Q: What surface of the target does the binder cover?

A: Mostly one face of a long, largely hydrophobic helix in a DUF3592 domain-containing protein from an unclassified Flavobacterium, along with parts of the nearby strands and loops. Every structure and outcome here comes from computation, with nothing measured.

Q: The target sequence is: MINKLILKEAQILNFLYLMFILGSLYAVYRGTHRQDYLKQNCEFTIGRAFEYTGTGGNNGFVAYKYFVNGSIYKGDVRRNFEKASPLGKYYVLKYSKIKPEISEIYLNEEVTDSGKIVKAGFKYQKE

The starting design, a 76-residue minibinder with two helices, is: SILDRIKSMMRLLARLKEFDEEIDDLQDYLEDIIDDNPDSNNGYLEELLDFAEEFQEPLQEFIEEVEEEIEEIAEQ

This is the structural model for those sequences.
């Protein structure tokens, strides 16, 4: 009886650890694959940061949006708590031409030229 | 016996909570690496962080279920 219960516990834990390891490997693969799309078939546009998001209540991500061929896309980037808020501002963005939902925003390259912002698909507000 | 069952489930609960804590420690470690290397290609680390957070949701639900089962058994 006790040995059977102990074995059952070990089986549950081994299964959970295995699932975590497999999911982790898939996550790493997916992250590596995203970079291949951004390196090989990419194009630049402009994205706008609009919201802090995240799980767990600390809102550790910045959500941004951009347009490709008239369609809206969204992404997120990890928040830098030591820098000024990027919300409401426009930045250089790189996206995959094959999978436009794959993107990378550059929060160190702000765009303030209203002409470029409107050409990227935004309704620019001067004020 | 009922006592043996409770002891077994309490050991499971302790190990599950330890696993959840190990995942928190991993997230803290990965976050430190990302924060220290803002110009690096961190895409795979960011995907791993996202997965770790998502895995904790069902893990914490299971922990709660085990806690509830222990309470139910203790009432017998």
């Amino acid at each position: 009886m006790i040995n059977k219960l102990i074995l059952k516990e070990a089986q549950i834990l081994n299964f959970l650890y295995l699932m975590f390891i497999l999911g982790s490997l898939y996550a790493v693969y997916r992250g590596t694959h995203r970079q291949d799309y951004l390196k090989q078939n990419c194009e630049f546009t402009i994205g706008r940061a609009f919201e802090y998001t995240g799980t767990g209540g600390n809102n550790g991500f910045v959500a941004y949006k951009y347009f490709v061929n008239g369609s809206i896309y969204k992404g997120d980037v990890r928040r830098n708590f030591e820098k000024a808020s990027p919300l409401g501002k426009y930045y250089v963005l790189k996206y995959s031409k094959i999978k436009p939902e794959i993107s990378e925003i550059y929060l160190n390259e702000e765009v303030t030229d209203s002409g470029k912002i409107v050409k990227a698909g935004f309704k620019y507000q001067k004020e | 016996s009922i006592l043996d069952r409770i002891k077994s489930m309490m050991r499971l609960l302790a190990r599950l909570k330890e696993f959840d804590e190990e995942i928190d420690d991993l997230q803290d470690y990965l976050e430190d690496i990302i924060d220290d290397n803002p110009d690096s290609n961190n895409g795979y680390l960011e995907e791993l962080l996202d997965f770790a957070e998502e895995f904790q949701e069902p893990l914490q639900e299971f922990i709660e279920e085990v806690e509830e089962e222990i309470e139910e058994i203790a009432e017998q």

What comes of giving the binder lysine in place of Arg11 and serine in place of Glu46?

A: The step is predicted to be neutral, so the start remains the incumbent, the best design so far and the basis for further substitutions. Position 11, in the first helix, loses its salt bridge to target Glu9, while binder Asp50 gains one to target Arg78, perhaps compensating. Position 46 only grazes that arginine either way.

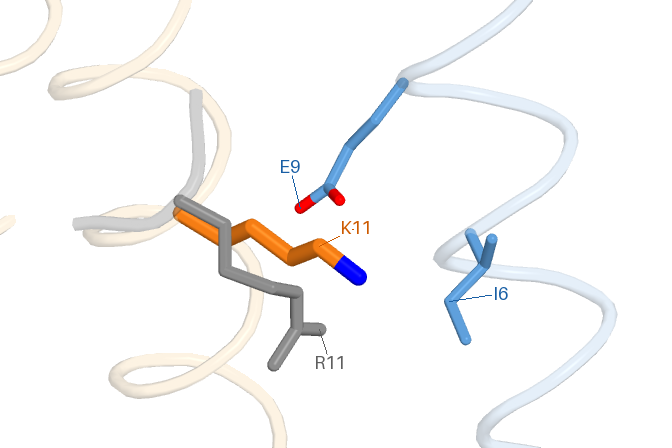
Lysine (orange) in place of binder Arg11 (gray), with target Ile6 and Glu9 (blue). Each close-up shows one of several predicted models, with close polar atoms joined by dashes; some don't hold up in repeat predictions, and the text doesn't count them.

Q: And phenylalanine in place of Leu12, with proline in place of Tyr44?

A: That ranks higher and becomes the incumbent. Binder Phe12 still rests against target Glu9 and Ile12 but leaves Leu13. Binder Pro44 keeps the tyrosine's contacts with target Val28 and Gly31, and proline may suit this spot at the start of the second helix. Binder Leu48 also gains target Val28, while binder Arg11 and Ile34 lose their contacts. Neither substitution can be credited alone.

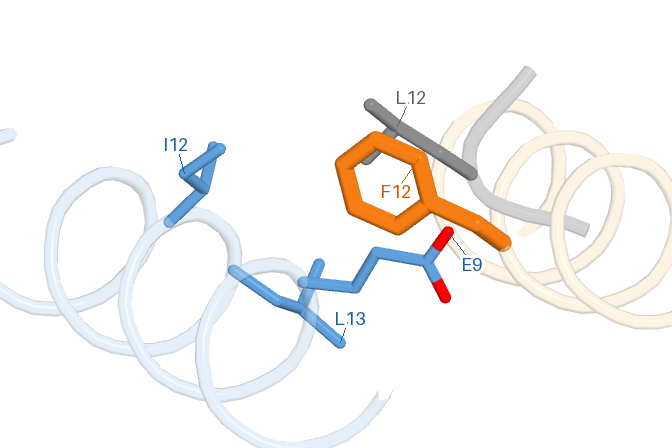
Phenylalanine in place of binder Leu12, with target Glu9, Ile12 and Leu13.

Q: What about histidine in place of Asn41, in the connecting loop, and aspartate in place of Glu47?

A: The ranking holds level, and neither is kept. The loop residue trades target Gln35 for Val77 and Glu104. The shorter acid loses a salt bridge to target Arg30 but hydrogen-bonds to the backbone of Gly31, so the exchanges may balance.

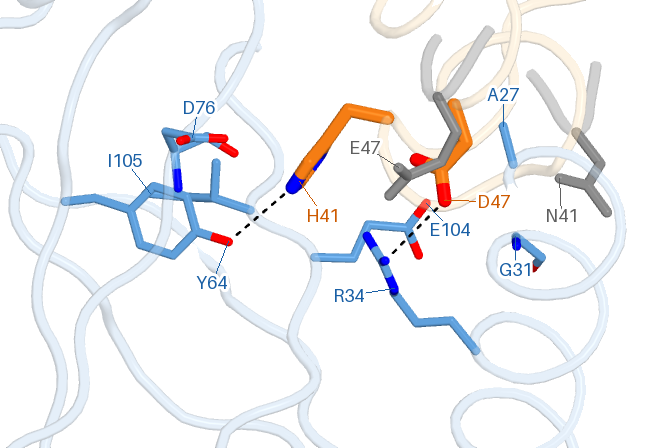
Histidine and aspartate in place of binder Asn41 and Glu47, with target Ala27, Gly31 and Glu104.

Q: How does alanine in place of Pro38 fare with lysine in place of Asp50?

A: It ties with the incumbent, which stays. Loop position 38 has no lasting contact either way. Binder Lys50, in the second helix, lies against target Phe61 and pairs with Asp76, and binder Asp35 pairs with target Arg78. The contacts leave the lack of gain unexplained.

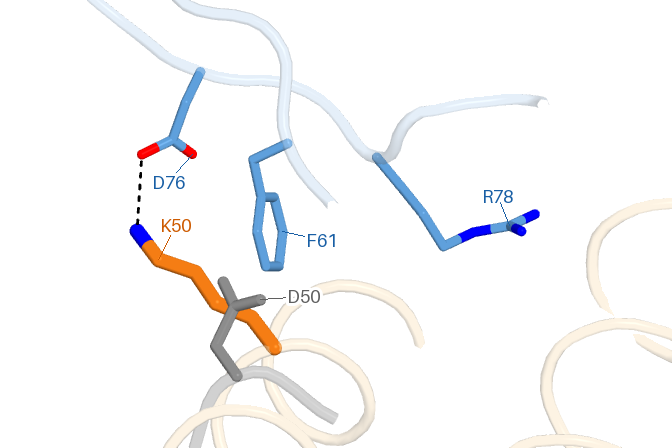
Lysine in place of binder Asp50, with target Phe61, Asp76 and Arg78.

Q: In the first helix, what of lysine in place of Met9 and leucine in place of Phe19?

A: They are predicted to be neutral and are dropped. The lysine forms a salt bridge with target Glu9, possibly offsetting lost packing: the phenylalanine spans target Leu16, Tyr17 and Phe20, whereas leucine reaches only Tyr17.

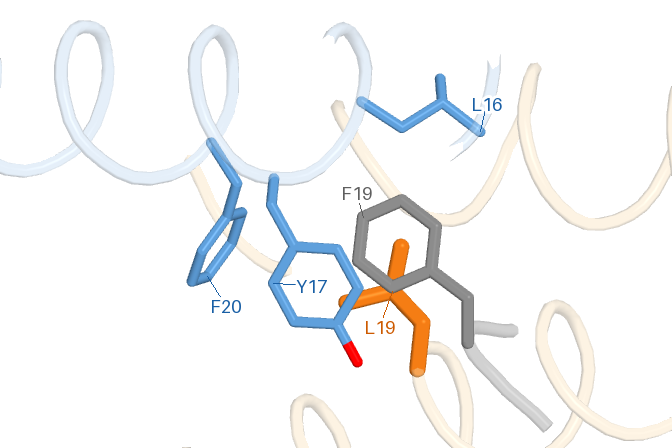
Leucine in place of binder Phe19, with target Leu16, Tyr17 and Phe20.

Q: And arginine in place of Glu31, with serine in place of Asp50?

A: The rank is much the same, leaving the incumbent in place. Binder position 31 makes no steady contact before or after. The serine hydrogen-bonds to target Arg78, which the aspartate only brushes, with no evident benefit.

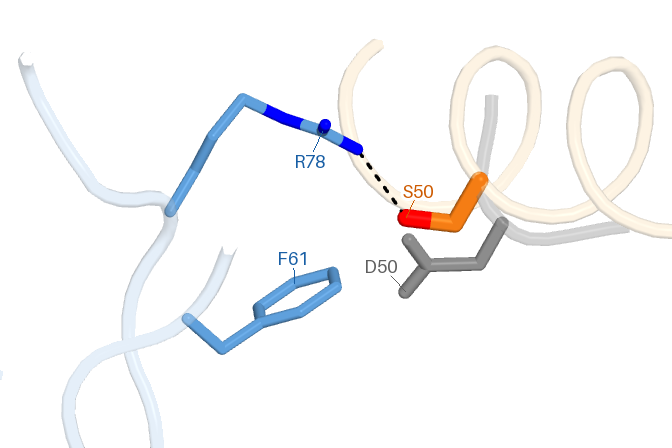
Serine in place of binder Asp50, with target Phe61 and Arg78.

Q: What happens with isoleucine in place of both Leu48 and Phe51, in the second helix?

A: The design ranks far lower and is discarded. Binder Phe51 covers target Phe20, Gly23, Ser24 and Ala27, where the small residues leave room for a flat ring. Isoleucine there loses Phe20 and Ser24, and binder position 48 loses that serine too. Its branched shape probably fits less well, though the blame cannot be apportioned.

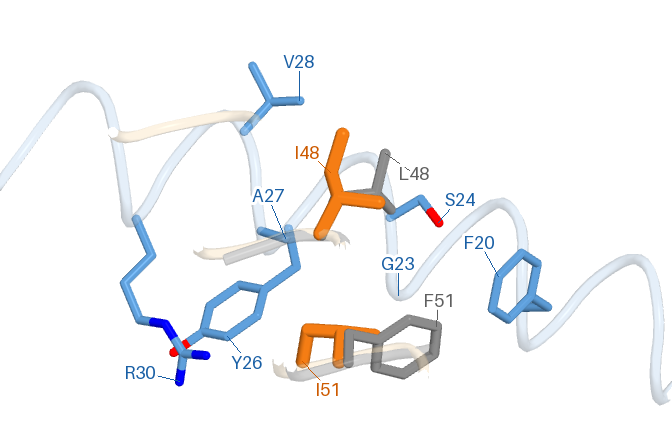
Isoleucines in place of binder Leu48 and Phe51, with target Phe20, Gly23, Ser24, Ala27 and Val28.

Q: How about asparagine in place of Asp4 and histidine in place of Gly43?

A: This outperforms the incumbent in silico, and both carry forward. At the start of the second helix, glycine hardly reaches the target, whereas histidine settles against its Gly31, Gln35, Leu38 and Glu104. Filling that space plausibly helps, but binder Asn4 also gains a contact, with target Ile2.

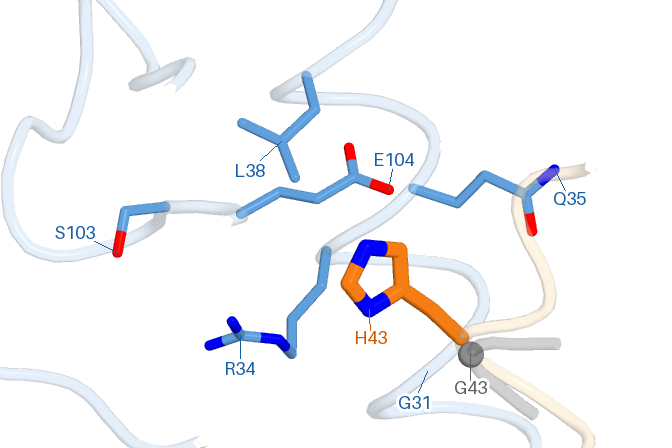
Histidine in place of binder Gly43, with target Gly31, Gln35, Leu38 and Glu104.

Q: And glutamine in place of Glu47, with histidine in place of Phe55?

A: The pair is predicted to be strongly deleterious and is dropped. In the incumbent, Glu47 forms salt bridges with target Arg30 and Arg34, and binder Phe55 lies on target Met19 and Phe20. Losing charge and hydrophobic surface together could be costly, but the variant cannot be placed reliably, so its contacts are unknown.

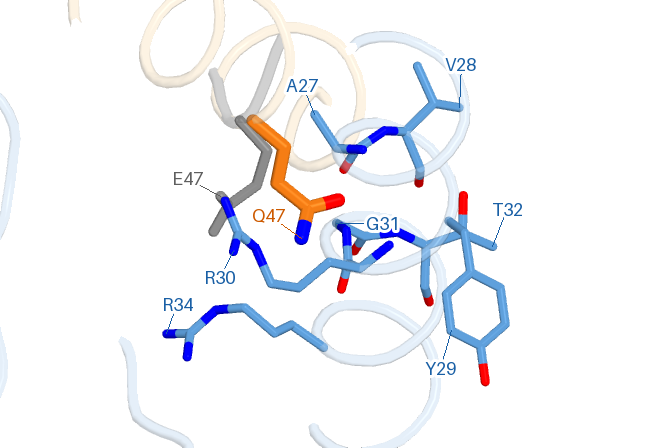
Glutamine in place of binder Glu47, laid onto the earlier design's pose, with target Arg30, Gly31 and Arg34.

Q: What does leucine in place of Ile34 do alongside lysine in place of Asp50?

A: The result ranks higher and is the new incumbent. Late in the first helix, Leu34 gains a contact with target Arg78. Binder position 50 switches its salt bridge from that arginine to target Asp76, staying against Phe61. The arginine also loses binder Glu53 and pairs with binder Asp35. The same lysine appears in an earlier neutral step, so the leucine or the changed background may matter.

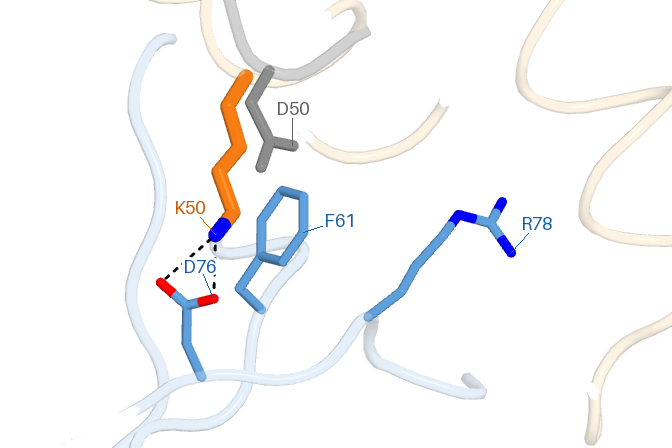
Lysine in place of binder Asp50, with target Phe61, Asp76 and Arg78.

Q: What of phenylalanine in place of Leu48 and valine in place of Leu49?

A: That underperforms in silico and is set aside. The ring meets the same target Ser24 and Val28 as leucine, the valine loses a faint touch on target Phe61 and Arg78, and binder Asp39 leaves target Asn108. Crowding by the ring or valine's poor helix propensity could be responsible.

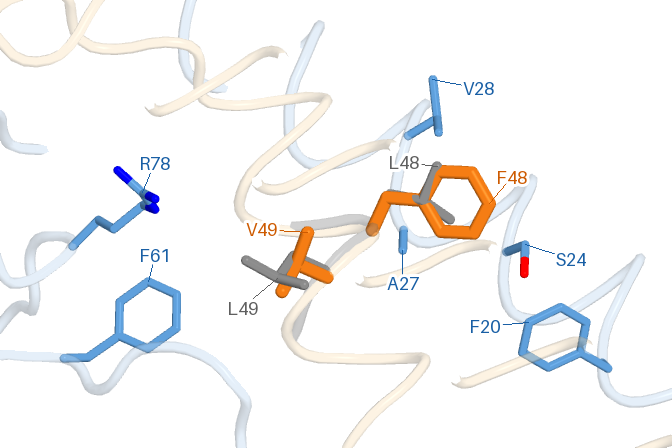
Phenylalanine and valine in place of binder Leu48 and Leu49, with target Ser24, Val28, Phe61 and Arg78.

Q: And tyrosine in place of Phe19, with glutamine in place of Phe55?

A: The prediction is neutral, so the incumbent stands. Tyrosine preserves the ring's packing and adds a hydrogen bond to the backbone of target Leu16, though binder Phe62 loses that residue. Glutamine keeps target Phe20 but gives up Met19, so a polar side chain is tolerable here, at least in this pairing.

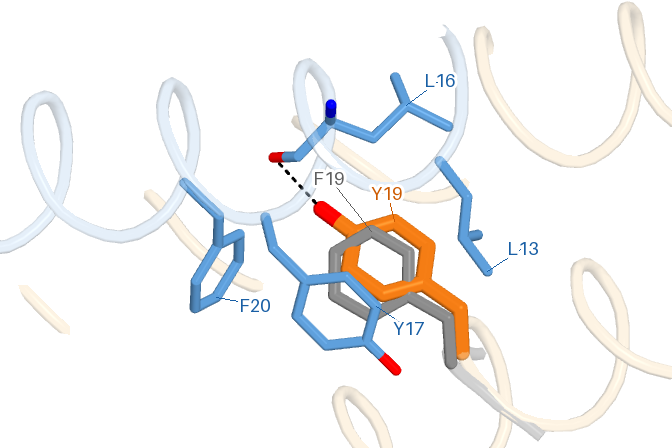
Tyrosine in place of binder Phe19, with target Leu16, Tyr17 and Phe20.

Q: How does aspartate in place of Glu47 fare with phenylalanine in place of Leu49?

A: It ranks far lower, and neither is kept. The aspartate gains salt bridges to target Arg30 and Arg34, and the ring presses on target Phe61 and Arg78, but binder His43 loses target Gly31, Gln35 and Leu38. Since the aspartate is tolerated earlier, the bulky ring, or a conflict with the histidine added since, may be the cause.

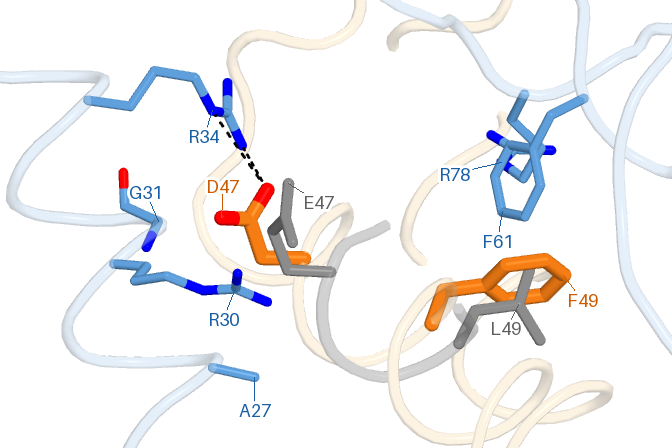
Aspartate and phenylalanine in place of binder Glu47 and Leu49, with target Arg30, Arg34, Phe61 and Arg78.

Q: Further along that helix, what about tryptophan in place of Ala52 and asparagine in place of Glu57?

A: No real change is predicted, and both are dropped. Tryptophan keeps alanine's contact with target Phe20 and hydrogen-bonds to Ser24, while asparagine largely withdraws from target Thr55. The effects may cancel, or both may be small.

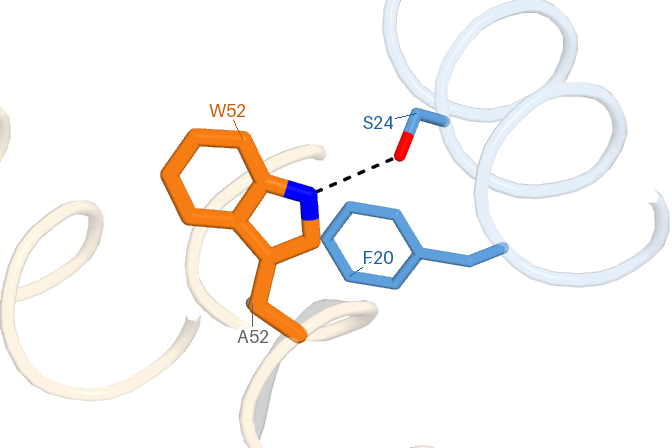
Tryptophan in place of binder Ala52, with target Phe20 and Ser24.

Q: And in the first helix, phenylalanine in place of Leu16, with aspartate in place of Glu22?

A: This step is predicted to be deleterious, so the incumbent remains. The acid still hydrogen-bonds to target Tyr17, and the ring sits more firmly on target Leu13 and Leu16. However, binder Ser8, Phe12 and Leu34 lose target Glu9, Ile12 and Arg78 respectively, suggesting that the helix shifts.

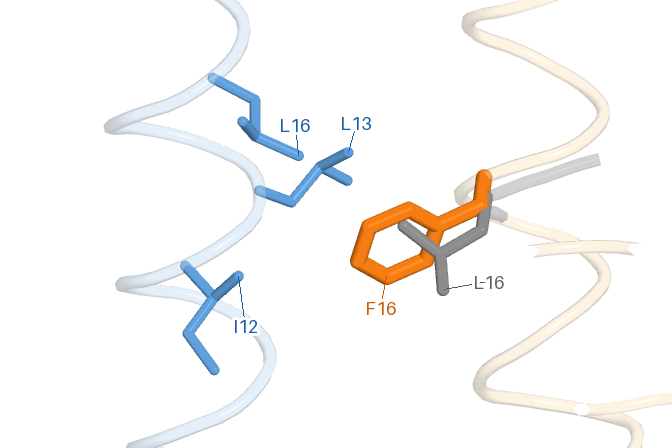
Phenylalanine in place of binder Leu16, with target Ile12, Leu13 and Leu16.

Q: What comes of serine in place of Arg15 and tyrosine in place of Glu22?

A: The design ranks alongside the incumbent without replacing it. Serine touches target Leu13 as arginine does. Tyrosine gives up the hydrogen bond to target Tyr17 and merely skims Phe20, so that bond appears dispensable.

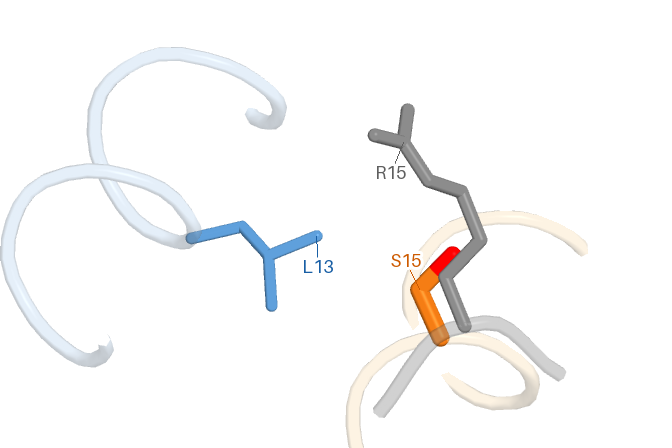
Serine in place of binder Arg15, with target Leu13.

Q: And proline in place of Asp35, with alanine in place of Phe51?

A: That underperforms heavily in silico and is discarded. Alanine leaves only a trace of the ring's packing, at target Ala27. Proline swaps the salt bridge to target Arg78 for a backbone hydrogen bond, the adjoining loop gains contacts, and binder His43 comes away from the target helix. Either substitution could contribute.

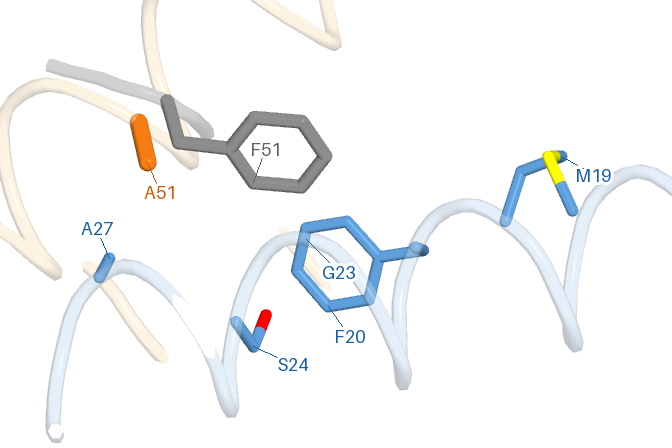
Alanine in place of binder Phe51, with target Phe20, Gly23, Ser24 and Ala27.

Q: Which design is best overall?

A: The incumbent carrying Asn4, Phe12, Leu34, His43, Pro44 and Lys50. It ranks far higher than the start, and its interface is confidently predicted.

Its sequence is: SILNRIKSMMRFLARLKEFDEEIDDLQDYLEDILDDNPDSNNHPLEELLKFAEEFQEPLQEFIEEVEEEIEEIAEQ

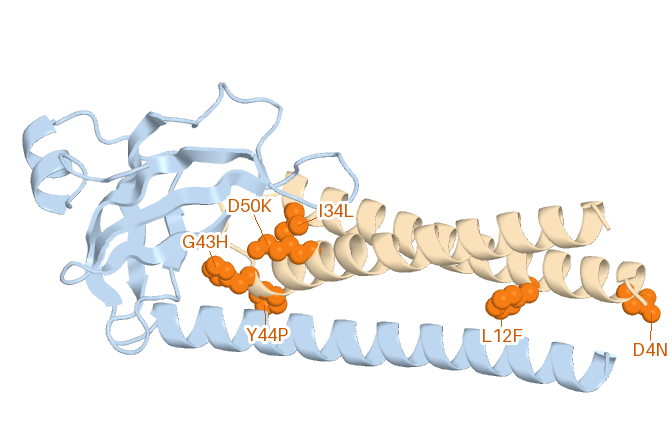
The final complex, with the target pale blue, the binder pale orange and side chains that differ from the start as orange spheres.

Q: So what does this target want from a binder?

A: The predictions favor hydrophobic cover along the target helix. Binder Phe51 lies over target Gly23, Ser24 and Ala27, flanked by binder Leu48, and binder positions 19, 23, 26 and 55 surround target Phe20. They also favor, as members of pairs, binder Phe12 against target Ile12, histidine and proline at binder positions 43 and 44 near target Gly31, and binder Leu34 and Lys50 facing target Arg78 and Asp76 respectively.

They disfavor the combinations that remove the ring at binder position 51, enlarge the leucines at 16, 48 or 49 to phenylalanine, or put glutamine at 47 with histidine at 55. Extra salt bridges and hydrogen bonds often bring no predicted gain, and they appear a poor trade for established packing.